The target is glutathione transferase FosA from Chlorobiaceae.

Target sequence: MRRPKLTGINQITLRVNDMRVAEEFYVELLGFHVDRRAGANIVYLRINSDLLVLVKAETPGMAESRDIRVDHFGFRLSTDVEVDDAAAFLEDQGVHMVTRPANRREGRAFFVMDPDGNLVEFYSMKSRGSEAPQEIDTTSAARQAAEVRKSLSSESEQPKPRRSRK

Starting nanobody, numbered sequentially: QVQLVETGGGSVQAGDSLTLSCAASERISNFNWMGWYRQVPGKEREPVAALNVDDDDTNYADSVEGRFTISRDNAKNTMYLRMSSLKPEDTAVYYCAAIVRIARYNFRKYWGQGTQVTVSS

The two are predicted to dock like this:
């Protein structure tokens, strides 16, 4: 008996509240290509060999339940500079920035929320093309993600006086 | 900041009808979707009914389909949940919710304060 010979994690499928909004985010903003559509309720998106499938949710909601089992997913960029540039671009475009770029043991990363409330990571990984940082006490990717999720769960919006003291 | 206020809750007998209202502080025609959830003490909120604001597509939990109807009135900035053939199992605090675009790619979910519905045998 043999273990399966897996070649990678190449697909995720998301339930989305509004297909047009999700396509604006993933195709227009992030640059995914539309491979095909299966009616109005399923769209197959691709970057290189990676698939992102959008399925219209039967019941609209947000990905914020305490029972969620997929904490987040991420898109990899080639360099730390590209991570910083992506963060600036997404913030300028009105994306919900959860964090801004920060160094961690494995590289550089930031987190946003997509239109359906999924936590999405943008990151780079350390490579031979960069010098190993001399920084100490760098937070690991797993610890950073856990802290981000905790901050979202601990009342990311306070029931306080709106945006201003009014 | 969007405010949602539920009204219309109360105590009724099994088999009765009741209509809940959810008044919004901003134009609901600009929302992405609206819906109703309910919560029994000790359990998580569960979805009851939802309405997509763009195309008026509606969805219902299996336990209420055929008995409950979600609707809206844009002129009154109000969403409704018409509940008929009520059962003791429908006893819960009912919350309205909305997803609103607050920036080009930034959506936020807002909740009302809740209104109690109690259905006696």
């Amino acid at each position: 008996m043999r273990r399966p010979k897996l070649t990678g994690i190449n697909q995720i499928t998301l339930r989305v509240n509004d297909m047009r909004v999700a396509e604006e985010f993933y195709v227009e903003l992030l640059g995914f290509h539309v491979d095909r559509r299966a009616g109005a309720n399923i769209v197959y998106l691709r970057i290189n060999s990676d698939l992102l499938v959008l399925v219209k949710a039967e019941t609209p909601g947000m990905a914020e339940s305490r029972d969620i089992r997929v904490d987040h997913f991420g898109f990899r960029l080639s360099t730390d500079v590209e991570v910083d540039d992506a963060a600036a671009f997404l913030e300028d475009q009105g994306v919900h920035m959860v964090t801004r770029p920060a160094n961690r043991r494995e590289g550089r990363a930031f987190f946003v929320m997509d239109p359906d409330g999924n936590l999405v990571e943008f990151y780079s990984m350390k490579s031979r093309g960069s010098e190993a940082p001399q920084e100490i006490d760098t937070t690991s990717a797993a610890r950073q993600a856990a802290e981000v999720r905790k901050s979202l769960s601990s009342e990311s919006e306070q029931p306080k006086p709106r945006r201003s003291r009014k | 900041q969007v405010q949602l206020v539920e009204t219309g809750g109360g105590s009724v007998q099994a088999g009765d009808s009741l209509t809940l209202s959810c008044a919004a502080s901003e134009r609901i025609s600009n929302f992405n979707w609206m819906g109703w959830y309910r919560q029994v003490p000790g359990k998580e909120r569960e979805p009851v009914a939802a309405l997509n604001v763009d195309d008026d597509d509606t969805n219902y939990a299996d336990s209420v389909e055929g008995r409950f109807t979600i609707s809206r009135d844009n002129a009154k900035n109000t969403m409704y949940l018409r509940m008929s053939s009520l059962k003791p199992e429908d006893t819960a605090v009912y919350y309205c919710a909305a997803i609103v675009r607050i920036a080009r790619y930034n959506f936020r979910k807002y909740w009302g304060q809740g209104t109690q519905v109690t259905v006696s045998s």

Nothing here was measured: all structures and effects on binding are a model's predictions.

Q: What is your verdict on the binder edits A50->S, N59->K, Y105->S and N106->F: a help, a hindrance, or neither?

A: A large hindrance, by prediction. In the starting design, Y105 lies against target E24, F25 and L29, while A50, N59 and N106 meet target P60, E58 and H96, respectively. The variant cannot be placed reliably. Losing the ring at 105 is a plausible cause, but four edits share the result.

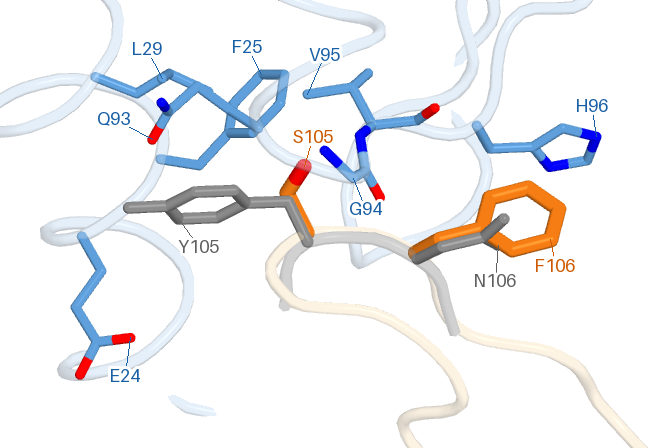
Y105->S and N106->F are overlaid on the earlier pose near target F25, L29 and H96, with old side chains gray, new ones orange and target residues blue. Only one of the repeated predictions is pictured each time, with dashes for its possible hydrogen bonds; the discussion ignores those that don't recur across predictions.

Q: Good or bad for binding: D54->T, D57->T, R101->H and Y105->K?

A: Very bad, the model predicts, and the pose is uncertain. Replacing D54 should ease repulsion from target D18, and D57 has no steady contact to lose. Any benefit is probably outweighed by giving up R101's salt bridge to target E24 or putting a charge beside nonpolar target F25 and L29.

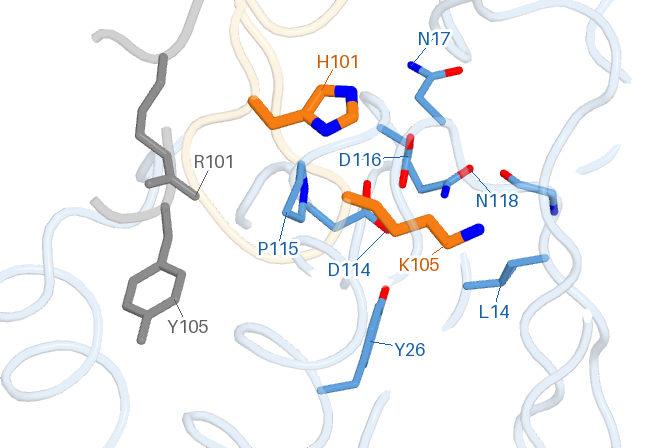
Y105->K and R101->H are overlaid on the earlier pose, with target N17, Y26, D114 and P115 drawn.

Q: Claim: the F107->S, R108->L variant binds better than the best design so far. Agree or disagree?

A: Disagree; it is predicted to bind worse. F107 rests on target V21 and P115, and R108 pairs with target E157. No dependable pose emerges, but serine would offer little nonpolar surface and leucine cannot form a salt bridge.

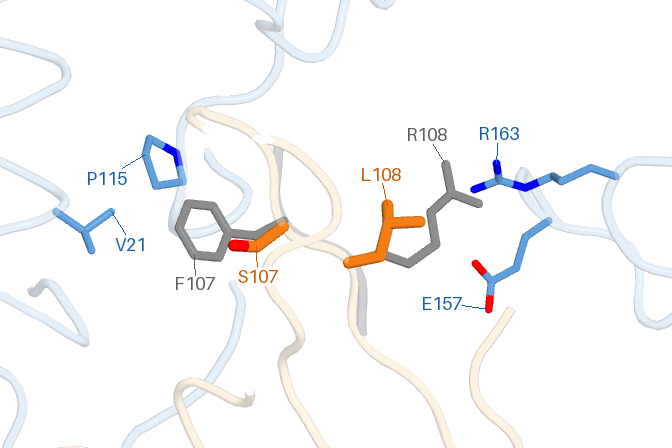
F107->S and R108->L are overlaid on the earlier pose near target V21, P115 and E157.

Q: Would the Y105->F variant be preferred over the best design so far for engaging the target?

A: Yes, it is predicted to bind better, and the edit is kept. F105 retains target E24, F25 and L29 and adds V95 and P115. Only a hydroxyl is removed, suggesting that this largely hydrophobic patch prefers a ring without a polar tip. The pose shifts, moving binder R108 from target E157 to E155.

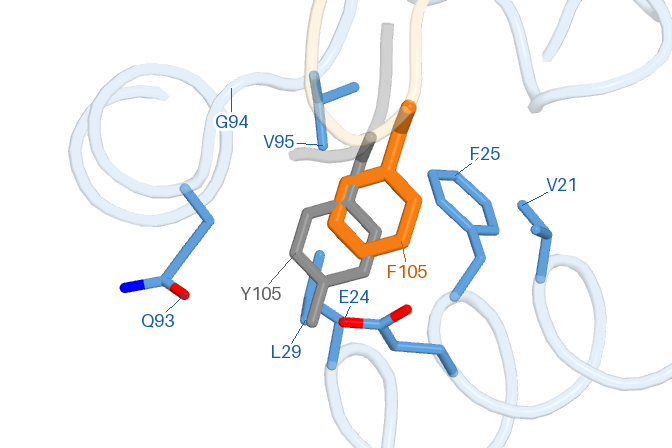
Y105->F is shown with target E24, F25, L29 and V95.

Q: Estimate whether F107->W with R108->G improves, impairs, or maintains binding.

A: It likely impairs binding greatly. W107 still meets target V21 and P115, but G108 loses the salt bridge to target E155. The binder shifts and its F105 leaves target P115, though its R101 pairs with target E24. The bulkier ring, the lost charge or glycine's flexibility could be responsible.

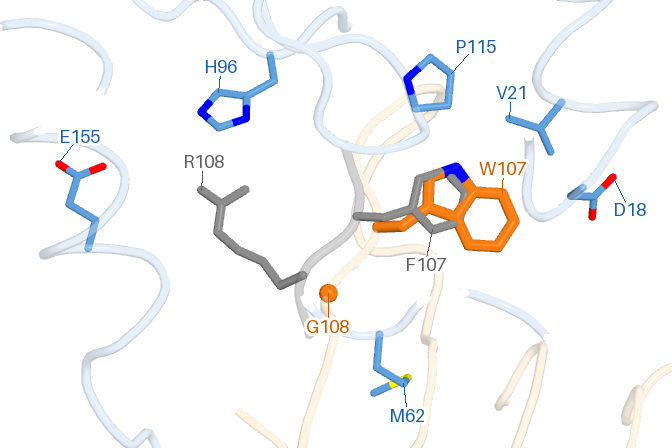
F107->W and R108->G are shown with target V21, P115 and E155.

Q: Your verdict on R101->N with A103->Y: a help, a hindrance, or neither?

A: A large predicted hindrance. Beforehand, R101 only grazes target V21 and E24, and A103 only grazes target G94. The variant has no trustworthy pose, and such light contacts do not explain the size of the loss.

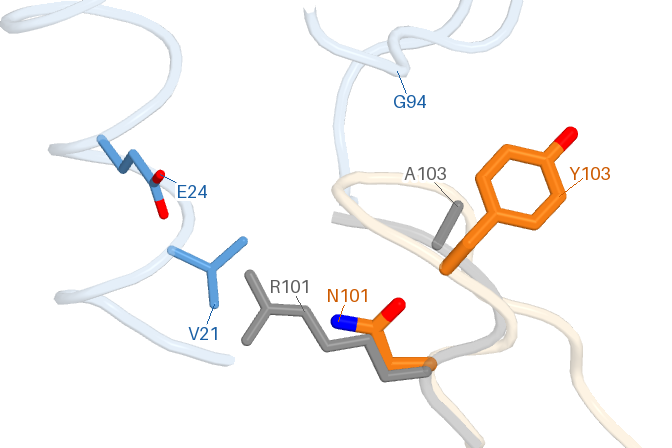
R101->N and A103->Y appear with target V21, E24 and G94.

Q: Good or bad for binding: N32->R with F105->I?

A: Neither good nor bad in the model, so neither edit is kept. R32 forms a salt bridge with target D18, and I105 stays in the hydrophobic patch, trading target L29 for D114. An aliphatic side chain may serve at 105, although a gain from one edit could mask a loss from the other.

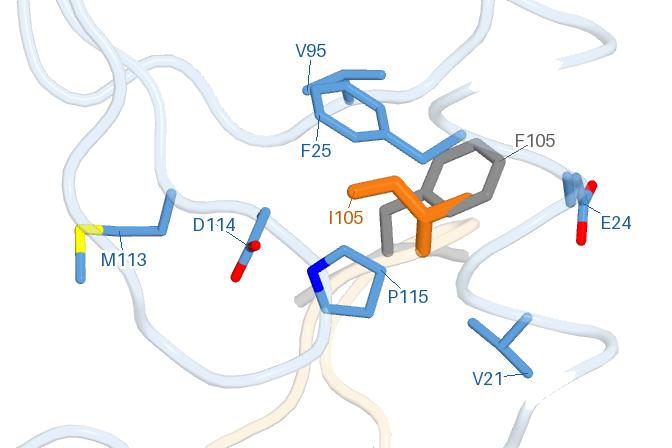
F105->I is shown with target F25, V95, D114 and P115.

Q: Claim: the A103->K variant binds better than the best design so far. Agree or disagree?

A: Disagree; predicted binding is about equal, and A103 stays. Lysine, like alanine, merely brushes target G94, so its charge finds no partner. The pose shifts, linking binder N32 to target D18 and binder D57 to target K56, without a net gain.

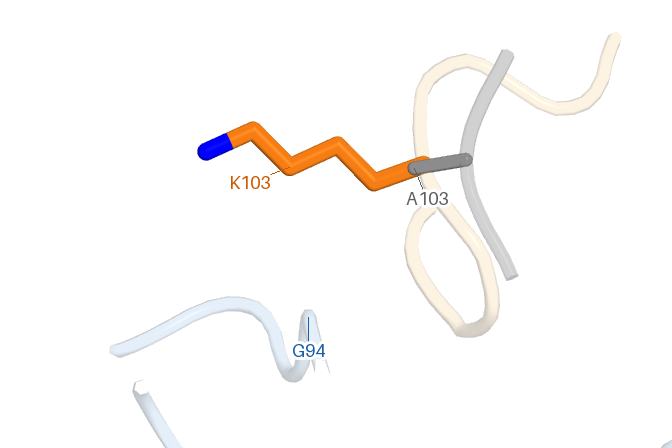
A103->K appears beside target G94.

Q: Would the variant with N52->I, N106->T, R108->K and K109->V be preferred over the best design so far?

A: Yes, its modelled binding is better, and all four edits carry forward. In a shifted pose, V109 keeps target M62 and forms backbone-to-backbone hydrogen bonds with target L152 and S154. T106 and K108 settle against target L152, where their predecessors met H96 and E155, and I52 skims target K56. Binder R45 and R101 gain salt bridges to target E155 and E24. Valine's preference for an extended backbone may help the pairing, but no edit is isolated.

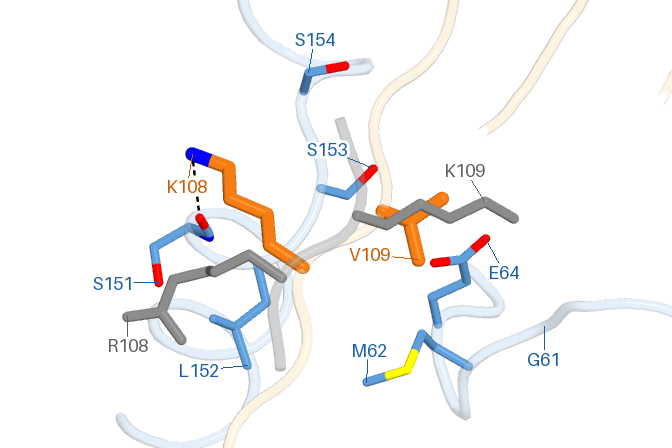
K109->V and R108->K are shown with target M62, L152 and S154.

Q: Estimate whether I102->L with F107->G improves, impairs, or maintains binding.

A: It likely impairs binding severely, and the model finds no convincing pose. I102 hardly reaches target L152, whereas F107 covers target V21 and P115. Removing that ring entirely seems the likelier cause.

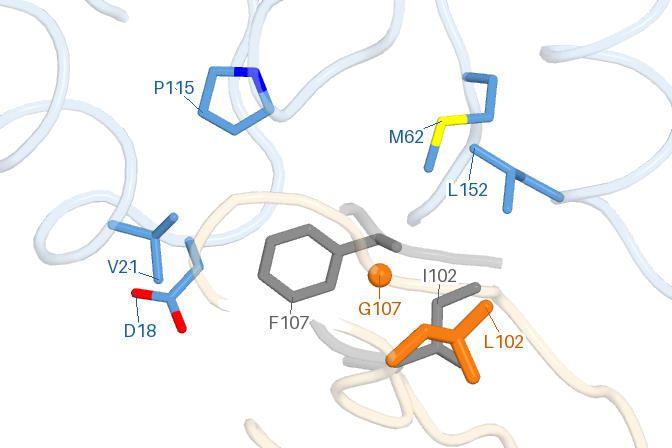
F107->G and I102->L appear with target V21, P115 and L152.

Q: Could you give your verdict on R104->N: a help, a hindrance, or neither?

A: A hindrance, as computed. R104 forms a salt bridge with target E24 and hydrogen bonds to both the backbone and side chain of target Q93. The shorter, neutral asparagine keeps only the backbone bond, so charge and reach appear to matter here. A new hydrogen bond from binder N32 to target D18 does not make up the difference.

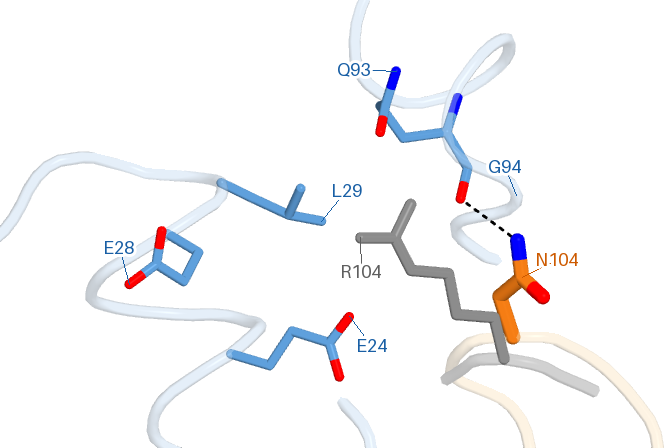
R104->N is shown with target E24, E28 and Q93.

Q: Good or bad for binding: D55->T, N59->I, I102->L and F107->S?

A: Very bad, by prediction, with no reliable placement. D55 and I102 have little contact to lose, while N59 lies against target E58. Shrinking F107 again accompanies a loss, which points to its contact with target V21 and P115, though it is never edited alone.

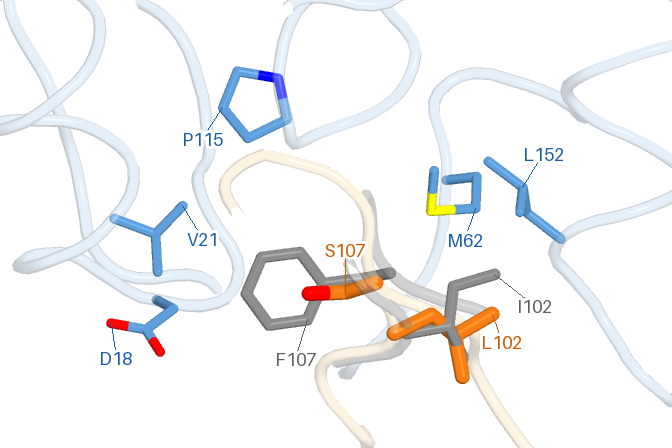
F107->S and I102->L appear with target V21, P115 and L152.

Q: Claim: the I102->F, F105->Y variant binds better than the best design so far. Agree or disagree?

A: Disagree; it is expected to bind far worse. F102 finds no steady partner, Y105 loses target P115, and binder R104 loses its bonds to target E24 and the Q93 backbone. This fits the preference for a hydroxyl-free ring in step 4, though F102 may add to the cost.

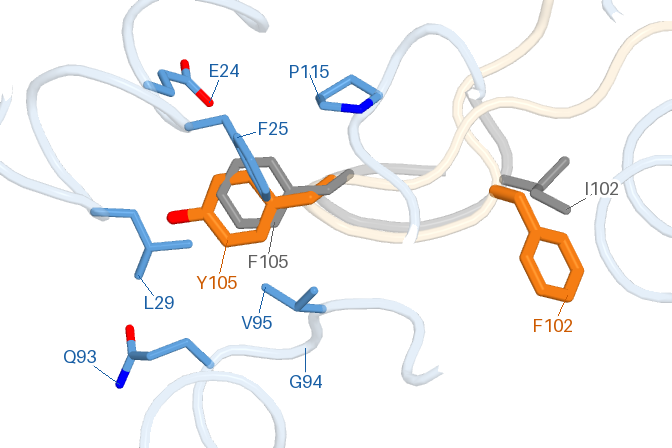
F105->Y and I102->F are shown with target E24, F25, Q93 and P115.

Q: Would the N32->H, W33->I variant be preferred over the best design so far?

A: Yes, it is computed to bind better, and both edits are kept. H32 lies against target D18 and hydrogen bonds to it, where N32 only grazed it. I33 gives up tryptophan's hydrogen bond to the target N17 backbone and its contact with T59, but fits against target N17 and P60. Binder D55 gains a salt bridge to target R20. Together the edits may seat CDR1 more snugly.

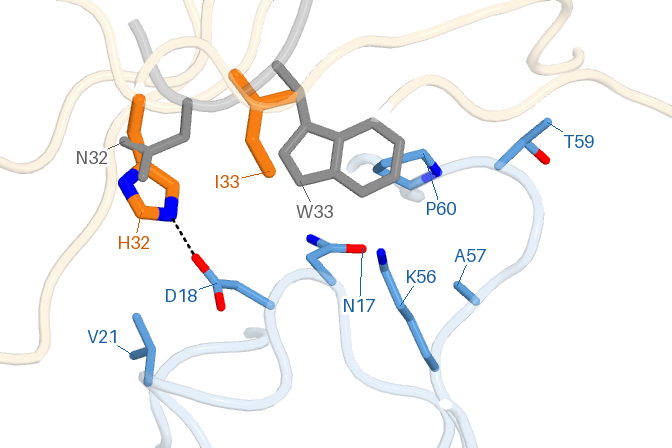
N32->H and W33->I appear with target N17, D18 and P60.

Q: Estimate whether N30->D with A97->S improves, impairs, or maintains binding.

A: It likely improves binding, and both edits carry forward. Neither new residue contacts the target steadily, and of the old pair only A97 brushed target M62, so direct contacts do not explain the gain. Elsewhere, binder R45 pairs with target E64 and binder I52 and N59 close on target P60, while other bonds, including the bridge to target R20, disappear. The effect may be indirect.

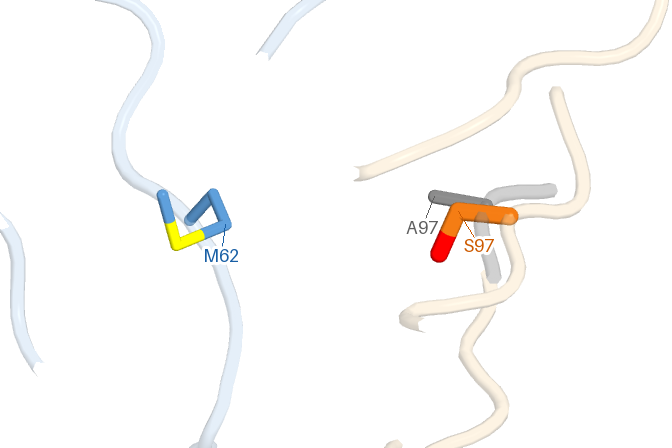
A97->S is shown with target M62.

Q: What is your verdict on I52->L with V109->A: a help, a hindrance, or neither?

A: Neither, really, in the prediction, so the edits are not kept. L52 retains target P60 and adds D18. A109 loses target S153 but keeps M62 and the backbone bond to L152, adding one to S154. Since those bonds use the main chain, valine itself may be dispensable.

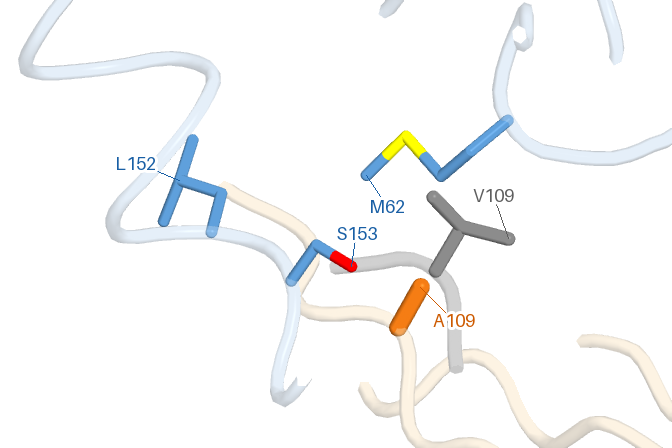
V109->A appears with target M62, L152 and S153.

The best design overall comes from step 15 and is predicted to bind far better than the start, with a confidently modelled interface. It carries N30->D, N32->H, W33->I, N52->I, A97->S, Y105->F, N106->T, R108->K and K109->V.

Final sequence: QVQLVETGGGSVQAGDSLTLSCAASERISDFHIMGWYRQVPGKEREPVAALIVDDDDTNYADSVEGRFTISRDNAKNTMYLRMSSLKPEDTAVYYCSAIVRIARFTFKVYWGQGTQVTVSS

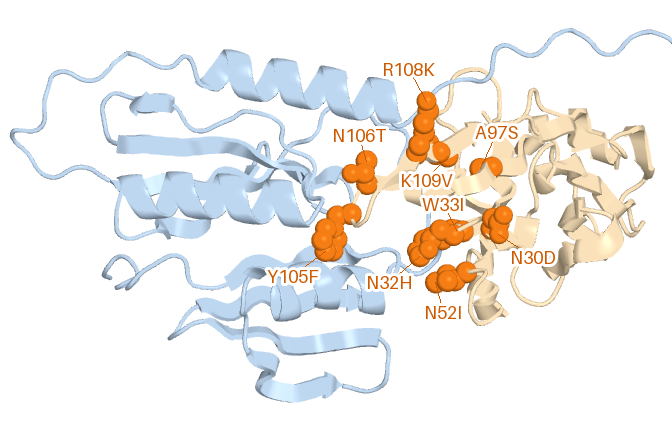
The whole final complex shows the target in pale blue and the binder in pale orange, with side chains that differ from the start as orange spheres.

The predictions favor a CDR3 with two hydrophobic anchors: F105 against target F25, L29, V95 and P115, and F107 against target V21 and P115. Isoleucine may also serve at 105. Beside them, they favor arginine at 104, reaching target E24 and Q93, with binder R101 also pairing with E24. Single edits support the choices at 104 and 105; the others are inferred from combinations.

Around this core, the favored designs put a small nonpolar residue at 109 against target M62, with its backbone bonded to target L152. They have histidine at 32 for target D18, and aliphatic side chains at 33 and 52 around target P60. The predictions argue against a hydroxyl or charge at 105, a small residue at 107, and a short neutral one at 104. Variants that replace R101, or combine W107 with G108, also fare poorly.